Target, a Uma2 family endonuclease from Chloroflexota: MMVFQSQIAPITVAQLQEQAAFPENADKLLELIDGEIVEKMPGSTRNSTLAFNMGFFVQTFCQKNNIPCYVSIGDGAYSVNGNVLAPDFAYKQTPMADEYPDPVSPLWAIEVISPNDKASEIRKKRLKYLEADILYWEMYPQSRSIDVYAPGQTMRTIGIDGILDGGAVLPDFKVSAKDLWGK

Starting binder: QAAADADDDDDLTEEEIREMLQFFLDYWGIDPDNPDGEEERMLQIFERLLRRFLKHLRRRRRFRRRRR

The site centers on a target helix bearing Phe52, Phe56, Phe57 and Thr60, flanked by strands and loops that include Asp27, Pro42 and Asp75. The binder lays two helices across it and touches the target's Thr45 with an acidic loop. All structures and binding effects here are model predictions, and experiments might show otherwise.

What does histidine in place of the binder's Phe46 do?

Prediction: Computed binding goes down. Histidine still lies against the target's Phe52 and Phe56, but its polar ring probably suits this greasy surface less well. Phe46 stays.

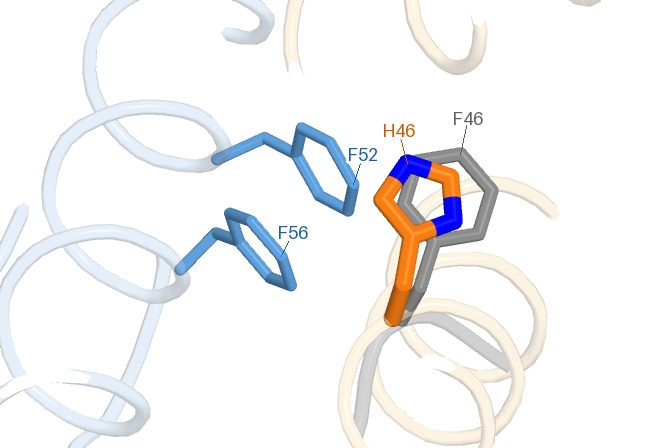
Histidine in place of Phe46 beside the target's Phe52 and Phe56, with the old side chain gray, the new one orange and target residues blue. Dashes in these pictures mark polar contacts in a single prediction; the discussion ignores those that don't recur across predictions.

How does arginine in place of the binder's Ile45 fare?

Prediction: The mutant is far less likely to bind, by the model. Isoleucine nestles among the target's Phe56, Gln59, Thr60 and Gln63, whereas arginine only hydrogen-bonds to Gln63. That seems a poor trade for nonpolar packing, and Ile45 stays.

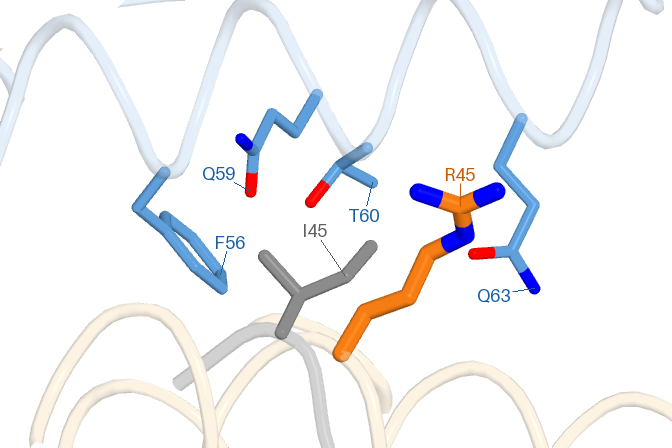
Arginine in place of Ile45, with the target's Phe56, Gln59, Thr60 and Gln63.

What about glutamate in place of Asp10, in the binder's loop?

Prediction: Computed binding is about the same. Either residue hydrogen-bonds to the target's Thr45 through its backbone, so side-chain length plausibly matters little. Asp10 stays.

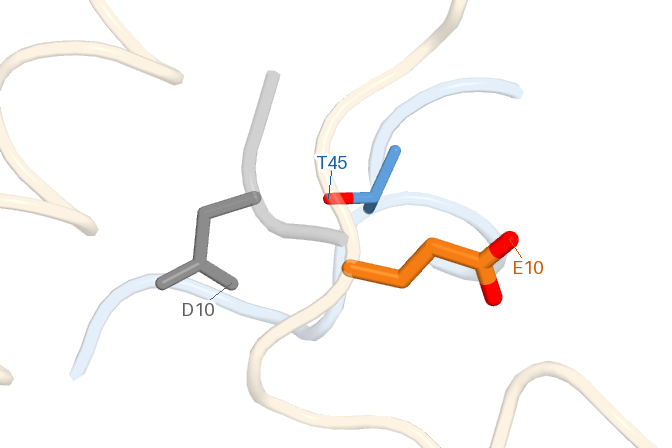
Glutamate in place of Asp10, with the target's Thr45.

And glutamate in place of the neighboring Asp9?

Prediction: This replacement is predicted to be harmless but is not kept. The negative charge and the backbone hydrogen bond to the target's Thr45 both survive.

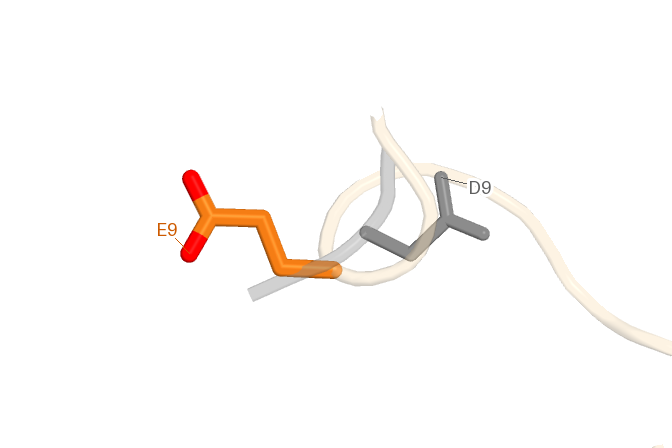
Glutamate in place of Asp9, with no target residue close enough to draw.

What happens with phenylalanine in place of Tyr27, in the binder's first helix?

Prediction: The mutant is predicted to bind more weakly. Both rings rest on the target's Phe57 and Asp179, so the contacts do not explain the drop. Tyrosine's hydroxyl may suit the acidic neighbor, and Tyr27 stays.

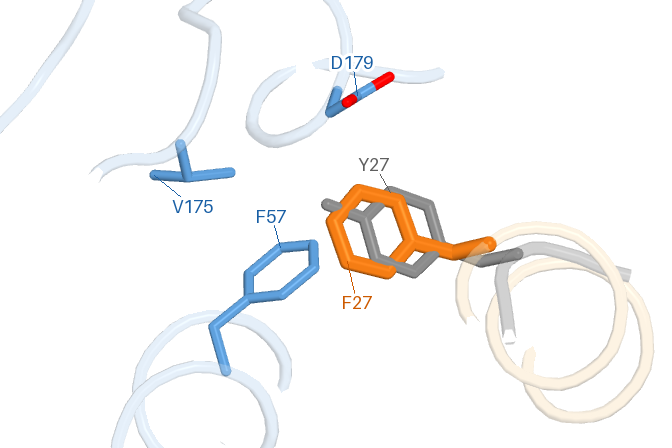
Phenylalanine in place of Tyr27, with the target's Phe57, Val175 and Asp179.

What follows from glutamine in place of the binder's Arg60?

Prediction: Computed binding goes up, making this the best design so far. Arginine lies along the target's Pro42, Gly43 and Ser44 and hydrogen-bonds to the Gly43 backbone. Glutamine keeps only Pro42, while the binder's Arg62 gains a salt bridge to the target's Asp27. That bridge also appears in mutants with no gain, so perhaps a shorter, neutral side chain simply fits this loop better.

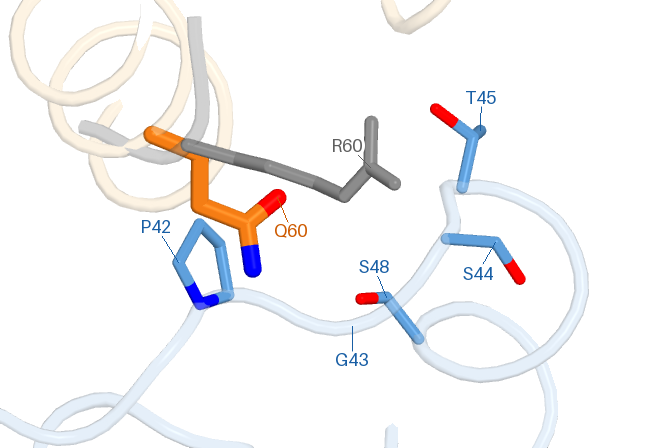
Glutamine in place of Arg60, with the target's Pro42, Gly43, Ser44, Thr45 and Ser48.

How does the binder fare with tyrosine in place of both Phe23 and Phe46, plus proline in place of Arg64?

Prediction: It is much less likely to bind, by the model, which cannot place it reliably on the target. Beforehand, Phe23 meets the target's Phe57 and Asp179, Phe46 meets its Phe52 and Phe56, and Arg64 hydrogen-bonds to its Gly43 backbone. Buried hydroxyls or a proline disrupting the helix could be responsible, but the effects cannot be separated. None is kept.

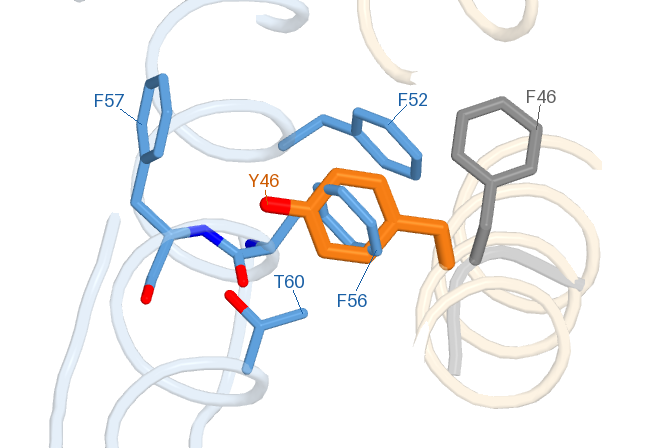
Tyrosine in place of Phe46, laid onto the earlier design's pose, with the target's Phe52, Phe56, Phe57 and Thr60.

What does leucine in place of the binder's Arg62 do?

Prediction: Computed binding holds steady. Leucine still touches the target's Asp27 but cannot form arginine's salt bridge, suggesting that this charge pair adds little. Arg62 stays.

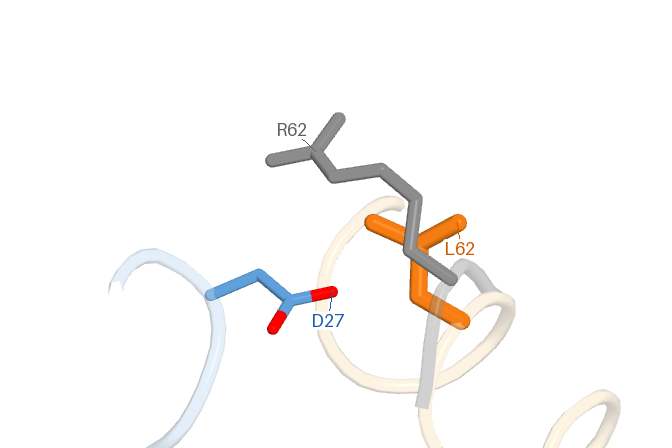
Leucine in place of Arg62, with the target's Asp27.

What if the binder has tryptophan in place of Tyr27, glutamine in place of Met42 and valine in place of Leu57?

Prediction: Computed binding goes down sharply, and all three are dropped. Tryptophan keeps the target's Phe57 and Asp179, and valine sits against its Thr45, which leucine only brushes. Glutamine merely grazes the target's Thr60 and its neighbors, where methionine packs against Thr60. Losing that nonpolar contact may hurt, though no single replacement can be blamed.

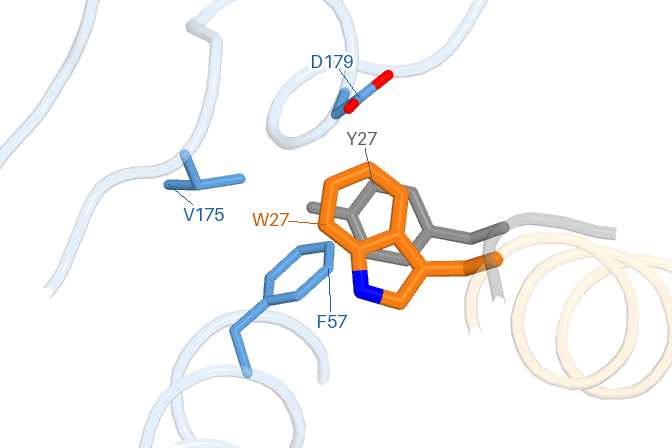
Tryptophan in place of Tyr27, with the target's Phe57, Val175 and Asp179.

What is the effect of leucine in place of the binder's Arg52?

Prediction: The mutant is predicted to bind far more weakly. Arginine hydrogen-bonds to the target's Val71 backbone and forms a salt bridge with its Asp75, while leucine only leans on its Ile73. The binder's His56 and Arg59 take up contact with Asp75, but apparently cannot replace this polar anchor. Arg52 stays.

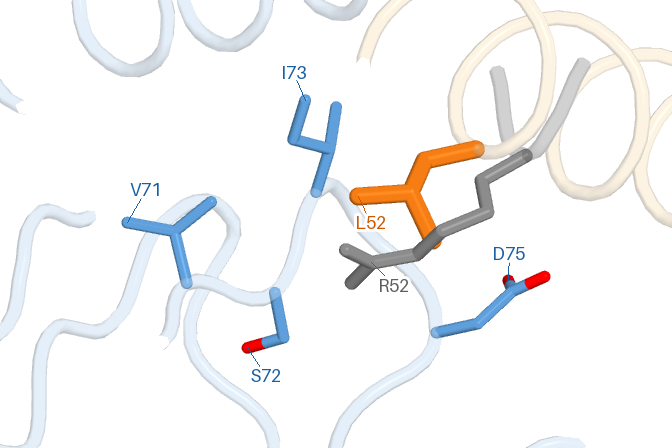
Leucine in place of Arg52, with the target's Val71, Ser72, Ile73 and Asp75.

How about tyrosine in place of the binder's Trp28?

Prediction: This replacement is predicted to be helpful and joins the best design so far. Tryptophan rests on the target's Thr60 and Lys64, whereas tyrosine reaches its Phe56 and hydrogen-bonds to Thr60. The smaller ring probably settles better against the aromatic patch.

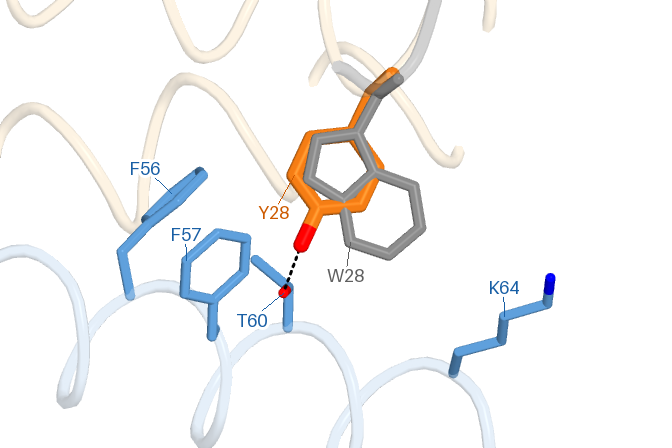
Tyrosine in place of Trp28, with the target's Phe56, Phe57, Thr60 and Lys64.

What comes of lysine in place of the binder's Arg41?

Prediction: Computed binding is essentially unchanged. Both long, positive side chains lie against the target's Gln63 and seem interchangeable here. Arg41 stays.

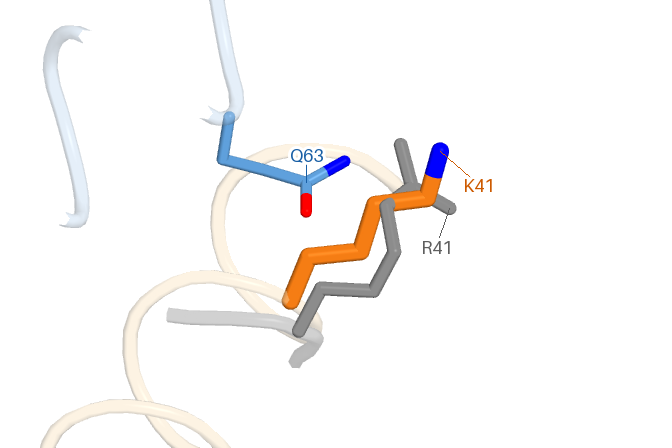
Lysine in place of Arg41, with the target's Gln63.

What does leucine in place of the binder's Phe46 do?

Prediction: The mutant is about as likely to bind, by the model, and Phe46 stays. Leucine keeps contact with the target's Phe52 and Phe56. Together with the histidine result, this suggests the position needs hydrophobic bulk more than a ring.

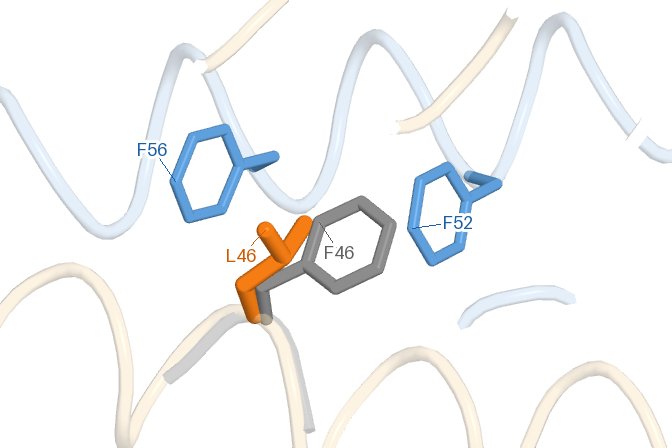
Leucine in place of Phe46, with the target's Phe52 and Phe56.

What happens when the binder has isoleucine in place of Met42, leucine in place of Phe53 and valine in place of His56?

Prediction: The mutant is predicted to bind more tightly and becomes the best design so far. Isoleucine adds the target's Phe56 to methionine's contact with Thr60. Leucine keeps the target's Ser48 and Phe52 but gives up Thr49 and Ile73. Valine lies against the target's Gly74 and Asp75, losing histidine's hydrogen bond to the Gly74 backbone, which the binder's Arg59 now supplies. The binder's Tyr28 trades its hydrogen bond to the target's Thr60 for packing. Compact nonpolar side chains may seat the helix better, but the credit belongs to the group.

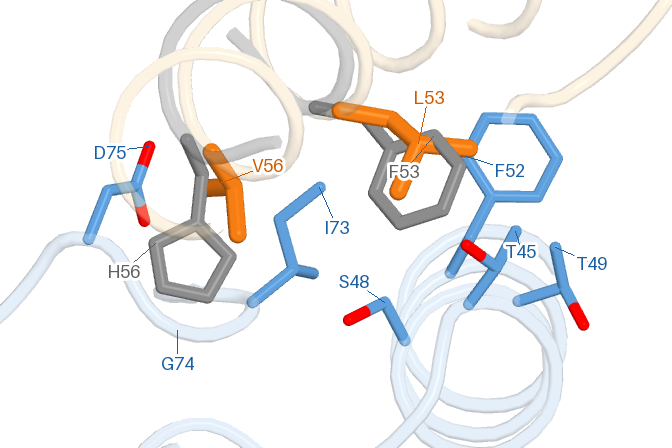
Leucine in place of Phe53 and valine in place of His56, with the target's Thr45, Ser48, Thr49, Phe52, Ile73, Gly74 and Asp75.

How does isoleucine in place of Ala6, in the binder's loop, fare?

Prediction: Computed binding stays about level. Alanine has no lasting contact and isoleucine only skims the target's Thr45, probably too lightly to matter. Ala6 stays.

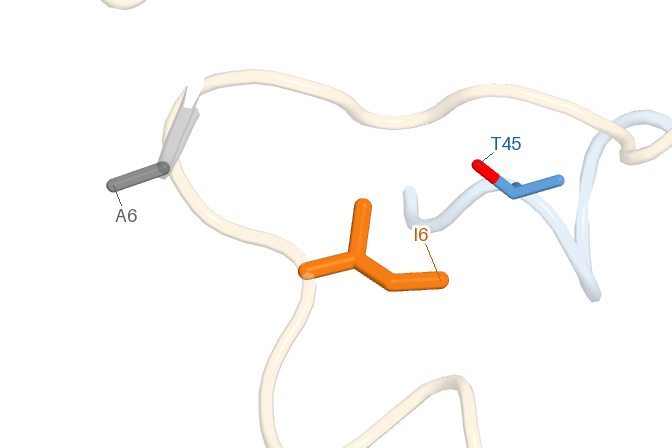
Isoleucine in place of Ala6, with the old binder laid onto the new pose and the target's Thr45 drawn.

And aspartate in place of the binder's Ala4?

Prediction: The replacement is predicted to be harmless and is not kept. Neither residue touches the target consistently, so the added charge presumably faces solvent.

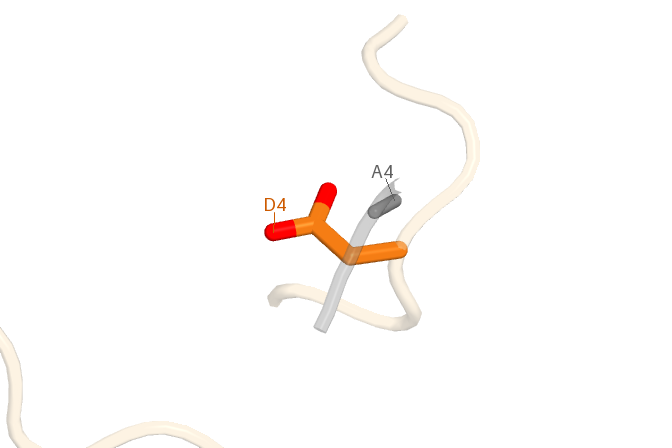
Aspartate in place of Ala4, with no target residue close enough to draw.

What about glutamate in place of the binder's Asp11?

Prediction: Computed binding hardly moves. Both acids just brush the target's Thr45, so extra length seems to offer nothing. Asp11 stays.

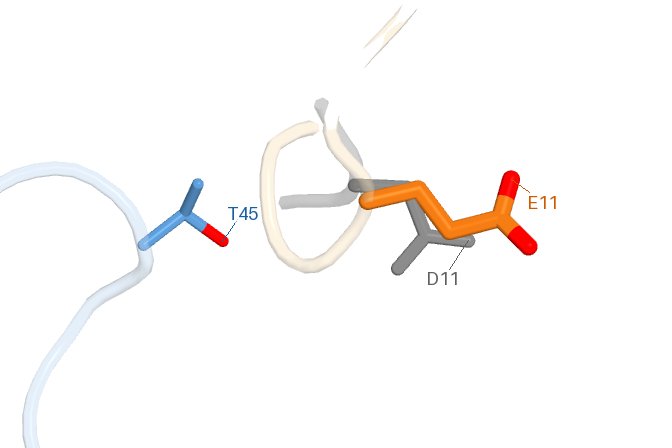
Glutamate in place of Asp11, with the target's Thr45.

The best design overall carries Tyr28, Ile42, Leu53, Val56 and Gln60. It is predicted to bind far more tightly than the starting binder, and the model is confident in its interface.

Final binder: QAAADADDDDDLTEEEIREMLQFFLDYYGIDPDNPDGEEERILQIFERLLRRLLKVLRRQRRFRRRRR

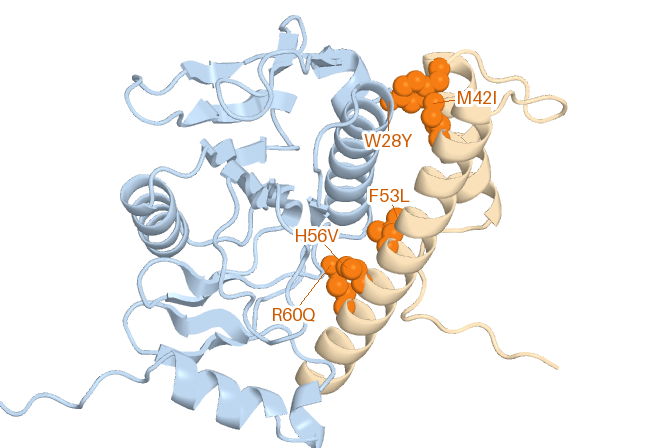
The final complex, with the target pale blue, the binder pale orange and side chains that differ from the start as orange spheres.

The predictions favor nonpolar cover for the target's Phe52, Phe56 and Phe57. On the binder's second helix, that means Ile45, Leu49 and phenylalanine or leucine at 46, with Ile42, Leu53 and Val56 favored as a set. The first helix supplies Phe23, Phe24 and tyrosines at 27 and 28. Beside this patch, the model favors the binder's Arg52 against the target's Val71 backbone and Asp75, and glutamine over arginine at binder position 60, near the target's Pro42.

The predictions argue against arginine at binder position 45, histidine at 46, phenylalanine at 27 and leucine at 52. Glutamine at 42 and proline at 64 are suspect, though each appears only alongside other replacements. The replacements tried in the acidic loop and at binder positions 41 and 62 make little difference to computed binding.